User: The target is a cation transporter dimerization domain-containing protein from unclassified Pseudoalteromonas.

Target sequence: APHKETQERIKQSLNEFPEVNGIHHMHFWSLDGERHVLTAHLELSDNFDVKELIKLKQEVAAKLSSYHLSHTTIEFEFLNENCRDEAE

Starting nanobody, numbered sequentially: QVQLVESGGSLVQPGGSLRLSCAASGRTSSISDMGWFRQAPGKEREFVAAIDLSYGYTNYADSAKGRFTLSRDNTKNTVYLQMNSLKPDDTAVYYCAALDGDRSSVRARAYDYWGQGTQVTVSS

Reply: All structures and binding effects here come from computation, not from experimental measurement.

User: The first round makes R103V, S104W and R107K in the nanobody's CDR3. What happens?

Reply: The starting design has no reliable docking position, so the old residues have no known partners. The variant is a poorer predicted binder. It does not settle on the target either, leaving no contacts to explain the result.

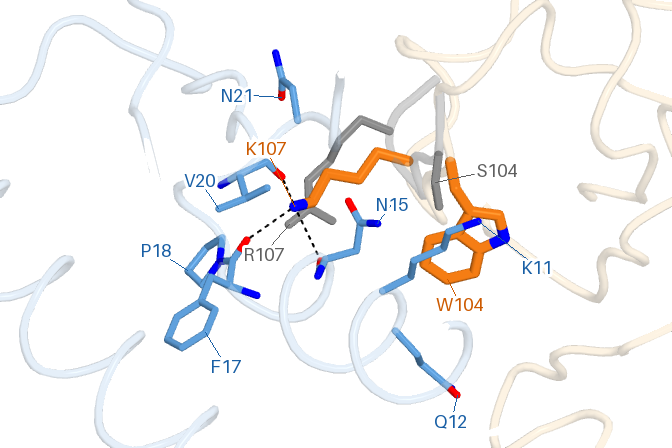
R107K and S104W near target K11, N15 and N21, with old side chains gray, new ones orange and target residues blue. Each close-up shows one of several predicted models, with close polar atoms joined by dashes; the description keeps to bonds found in a majority of the models.

User: What about D52Y, in CDR2?

Reply: D52 likewise has no defined partner. Trading its small acid for an aromatic ring is predicted to destabilize the complex. The placement stays uncertain, so the cause is unclear.

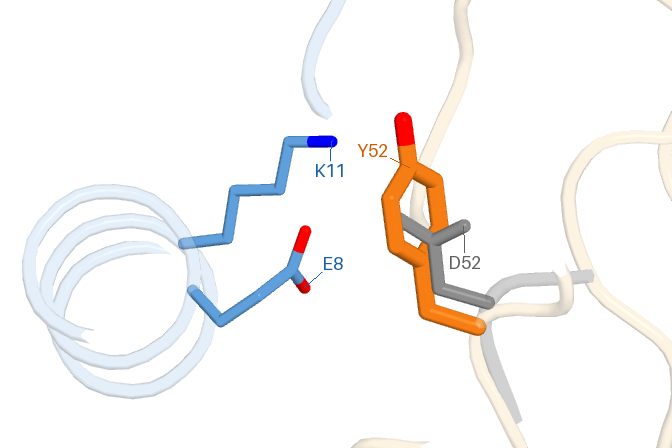
D52Y with target E8 and K11.

User: And N59Y, in the same loop?

Reply: What N59 touches in the starting design is unknown. Tyrosine makes a poorer predicted binder, again with no trustworthy structure to interpret. The starting design remains the incumbent, the best so far.

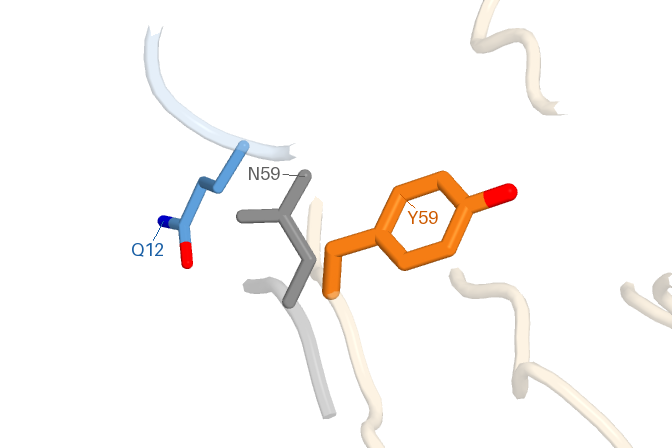
N59Y with target Q12.

User: How does Y57F in CDR2 do together with D100E and R107K in CDR3?

Reply: None of the old residues has an established contact. The combination is predicted to stabilize the complex and becomes the incumbent.

A defined interface now appears. The binder's F57 rests against K4, E5 and E8 on a target helix, while E100 has no consistent partner. K107 hydrogen-bonds to the backbone of target F17 and V20 and lies against N21. Lysine's ammonium group suits exposed backbone carbonyls, so it may anchor CDR3, but these mutations cannot be credited separately.

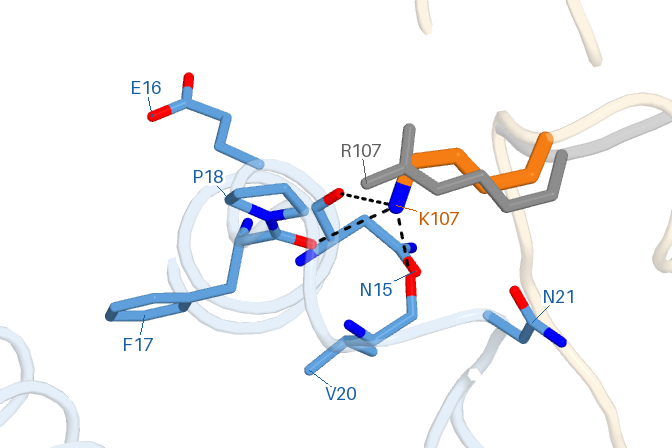
R107K with target F17, V20 and N21.

User: Next are Y55D and F57W in CDR2, with R103V. What comes of them?

Reply: In the incumbent, Y55 leans on target K4, and F57 on K4, E5 and E8. R103 lies against target H24 and forms a salt bridge with E43. These mutations are predicted to destabilize the complex greatly, and the docking becomes uncertain. Valine cannot keep the salt bridge, which is one possible cause.

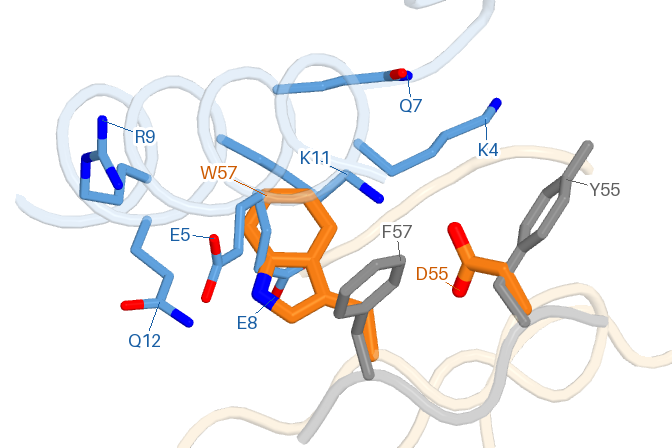
F57W and Y55D laid onto the earlier design's pose, near target K4, E5 and E8.

User: Suppose F57W and R103V come with S104W instead?

Reply: F57 and R103 start with those same contacts. S104 touches target K11, hydrogen-bonds to N15 and pairs backbone to backbone with I23. The result is a much poorer predicted binder with no dependable placement. This round shares F57W and R103V with the previous one, so either could be responsible.

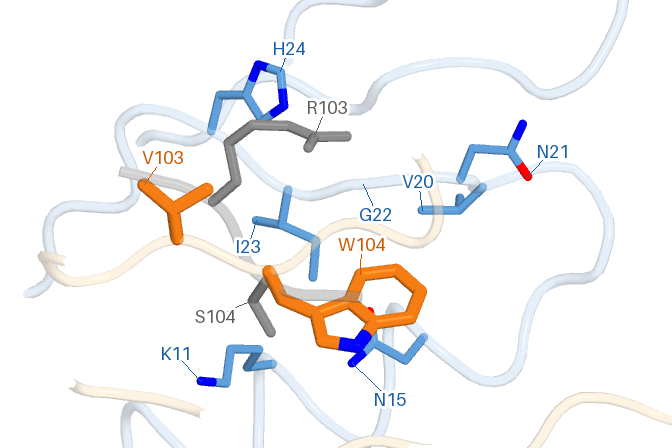
S104W and R103V with target K11, N15, I23 and H24.

User: What do Y55D and S104W do as a pair?

Reply: They replace the ring against target K4 and the serine beside K11, N15 and I23. The pair is predicted to stabilize the complex, and both mutations are carried forward.

D55 forms a salt bridge with K4. W104 keeps the backbone bond to I23 and spreads over K11, Q12, N15 and I23, between helix and strand. Elsewhere, the binder's N59 gains hydrogen bonds to target E8 and Q12, and V106 a backbone bond to N15, while F57 leaves E5 and T58 loses its backbone bond to Q12. Charge pairing and greater burial may both help, though neither mutation is tested alone.

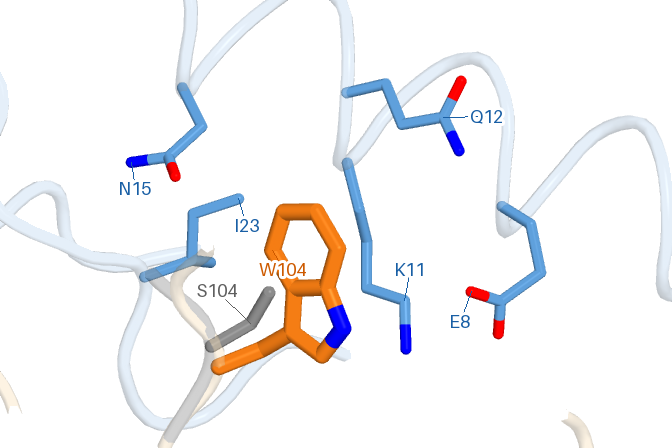
S104W with target K11, Q12, N15 and I23.

User: How does F57K fare?

Reply: F57 now lies against target K4 and E8. With lysine there, the nanobody is a far poorer predicted binder and has no settled position. Although lysine could in principle pair with E8, it would also approach K4, and it lacks the flat face that probably suits these side chains' carbon stems.

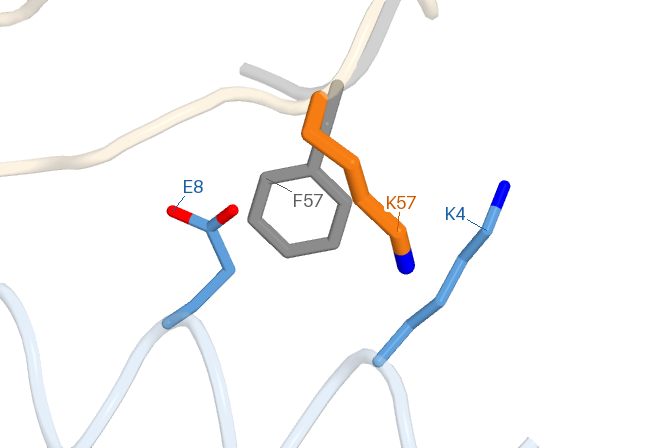
F57K with target K4 and E8.

User: And F57W by itself?

Reply: The same phenylalanine, against target K4 and E8, gives way to a larger ring system. This is predicted to stabilize the complex, so W57 joins the incumbent. It has the same partners and plausibly covers them more fully. It also shifts suspicion for the earlier combined losses toward R103V, although the surrounding sequence differed then.

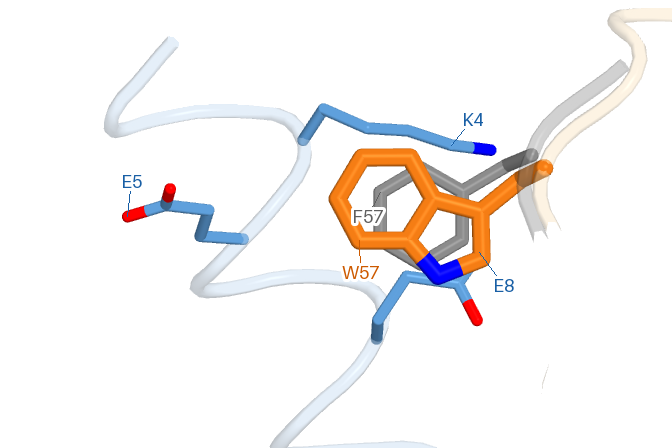
F57W with target K4, E5 and E8.

User: Back in CDR3, what about S105F with R109Q?

Reply: S105 hydrogen-bonds to target N15 and the backbone of N21. R109 lies against N21 and hydrogen-bonds to it and to the backbone of P18. Strong destabilization of the complex is predicted, and no clear binding arrangement remains. Phenylalanine lacks serine's hydroxyl and may crowd the site, but its effect cannot be separated from glutamine's.

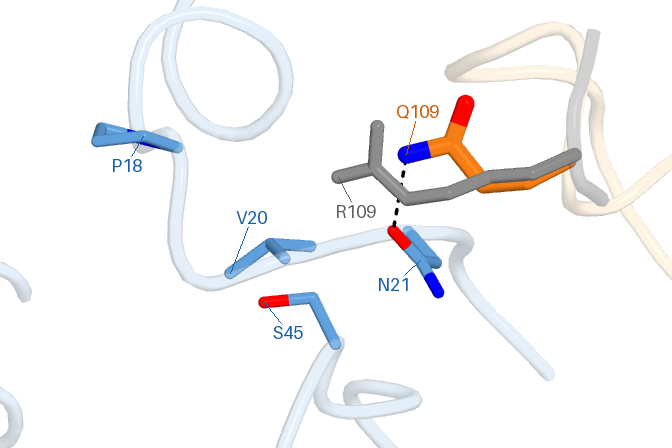
R109Q with target P18, V20 and N21.

User: What does D55G do?

Reply: D55 holds the salt bridge to target K4. The glycine variant is a much poorer predicted binder, and its placement becomes unreliable. Losing the charge pair is a likely reason, and glycine may also loosen CDR2.

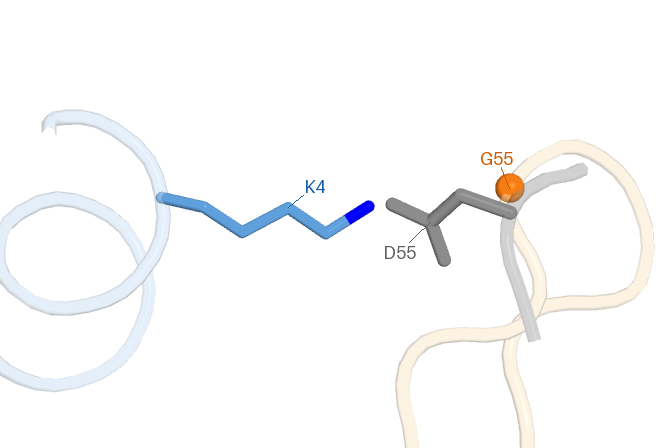
D55G with target K4.

User: And K107S?

Reply: In the incumbent, K107 hydrogen-bonds to the backbone of target N15, F17 and V20, and rests against N15 and N21. Serine is predicted to destabilize the complex severely, leaving the docking unresolved. It is probably too short to reach the carbonyls where the helix ends and turns into a loop.

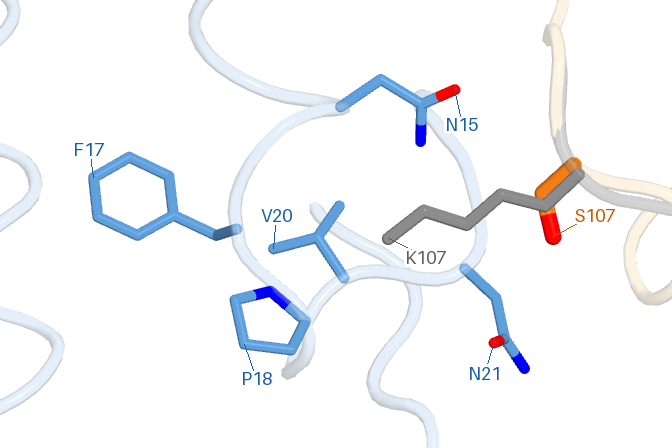
K107S laid onto the earlier design's pose, with target N15, F17, V20 and N21.

User: What if K107I is combined with R103V?

Reply: K107 supplies those backbone bonds, and R103 meets target H24 and E43. Replacing both gives a far poorer predicted binder that finds no convincing position. Neither hydrocarbon side chain can donate a hydrogen bond or form a salt bridge, so either mutation, or both, could account for it.

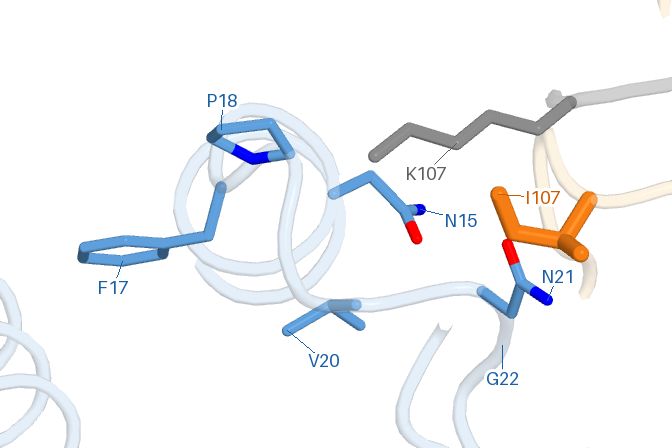
K107I with target N15, F17, V20 and N21.

User: How does S105A compare with the incumbent?

Reply: It removes only the hydroxyl that bonds to target N15 and the backbone of N21. The complex is predicted to be greatly destabilized. A105 merely grazes N21 and G22, and the binder's V106 and K107 lose their own bonds to N15. That suggests the serine holds this whole stretch of CDR3 in place.

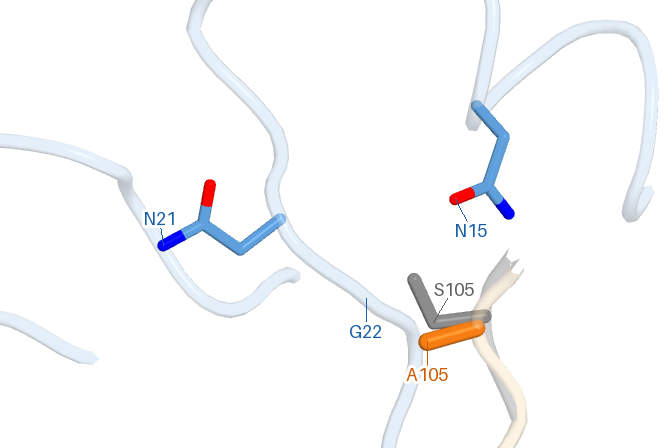
S105A with target N15, N21 and G22.

User: What happens with R109H?

Reply: R109 reaches the backbone of target P18, besides touching and hydrogen-bonding to N21. Histidine makes a much poorer predicted binder. It keeps both kinds of contact with N21 but loses the bond to P18. That difference may not be the cause, and the contacts alone do not explain so large a drop.

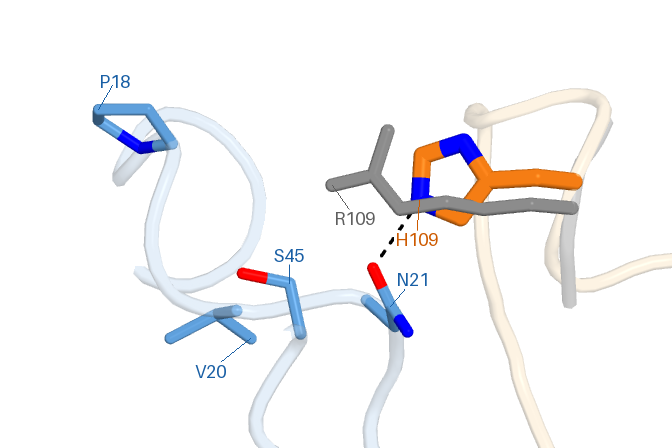
R109H with target P18, V20 and N21.

User: And N59D, in CDR2?

Reply: N59 hydrogen-bonds to target E8 and Q12. Swapping its amide for an acid is predicted to destabilize the complex sharply. D59 only brushes Q12. The binder's W57 picks up a hydrogen bond to E8, and K107 shifts its packing from N15 to V20. Aspartate lacks asparagine's donor group and probably repels E8.

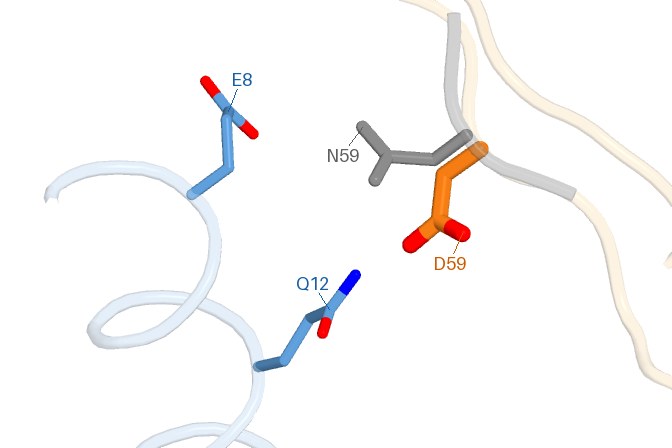
N59D with target E8 and Q12.

User: What about W104H, V106Q and R109F together?

Reply: W104 covers target K11, Q12, N15 and I23, V106 makes a backbone bond to N15, and R109 engages P18 and N21. This variant is a far poorer predicted binder.

H104 retains only the K11 contact and the backbone bond to I23, Q106 has no lasting partner, and F109 rests on N21. The binder's N59 loses its bonds to E8 and Q12, S105 loses its bond to N15, and D55 sits close to the like-charged E8. The smaller ring at 104 may let the interface slip, but no single mutation can be blamed.

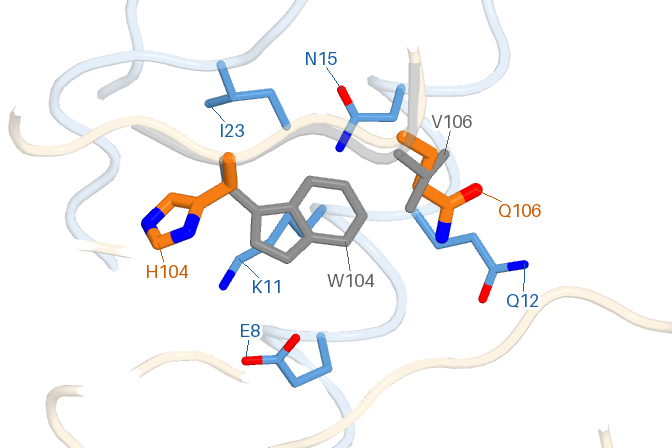
W104H and V106Q with target K11, Q12, N15 and I23.

User: How does R109I do?

Reply: Again the arginine starts out bonded to target N21 and the backbone of P18. Isoleucine is predicted to stabilize the complex and is kept. It simply lies against N21, so arginine's hydrogen bonds are dispensable here. A branched, nonpolar side chain may fit better than histidine's ring or shape the loop more favorably, though the contacts do not settle why.

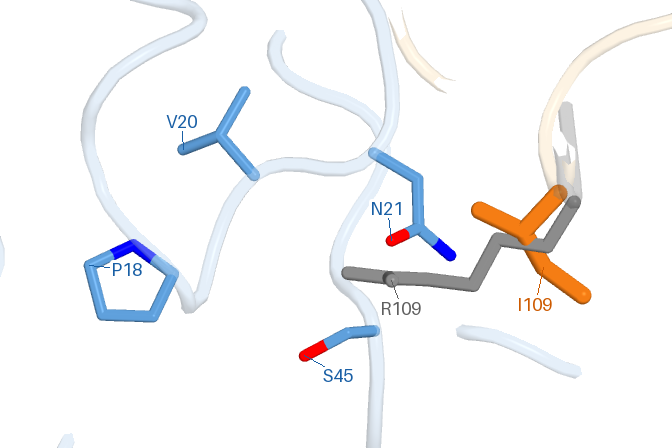
R109I with target P18, V20 and N21.

User: Which design is best overall, and what does this target want?

Reply: The best is that last incumbent, a far better predicted binder than the start, with a confidently modelled interface. It carries Y55D, Y57W (by way of phenylalanine), D100E, S104W, R107K and R109I.

Final sequence: QVQLVESGGSLVQPGGSLRLSCAASGRTSSISDMGWFRQAPGKEREFVAAIDLSDGWTNYADSAKGRFTLSRDNTKNTVYLQMNSLKPDDTAVYYCAALEGDRWSVKAIAYDYWGQGTQVTVSS

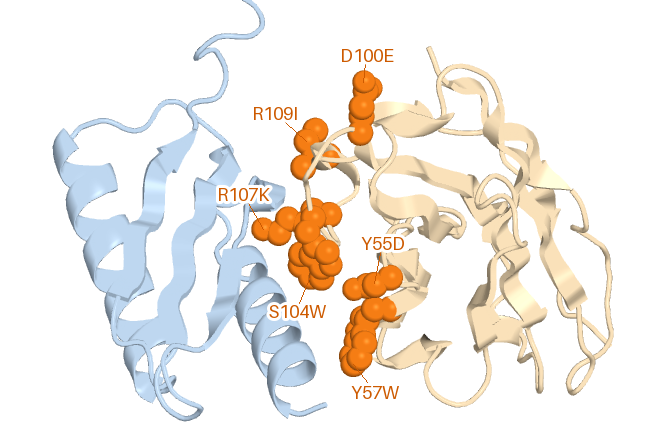
The whole final complex, with the target pale blue, the binder pale orange and side chains that differ from the start as orange spheres.

Along the target's helix, the predictions favor a CDR2 with an acid at 55 to pair with K4, a broad aromatic at 57 over K4, E5 and E8, and a neutral amide at 59 bonding to E8 and Q12.

In CDR3 they favor tryptophan at 104 between helix and strand, serine at 105 bridging target N15 and N21, lysine at 107 reaching the backbone of N15, F17 and V20, and isoleucine at 109 against N21. The binder's R103 pairs with target E43 and seems worth keeping, though it is never changed alone. Its neighbor D102, never varied, hydrogen-bonds to target H25.

The predictions argue against glycine at 55, lysine at 57, an acid at 59, histidine at 109, and removing either the hydroxyl at 105 or the long, charged side chain at 107.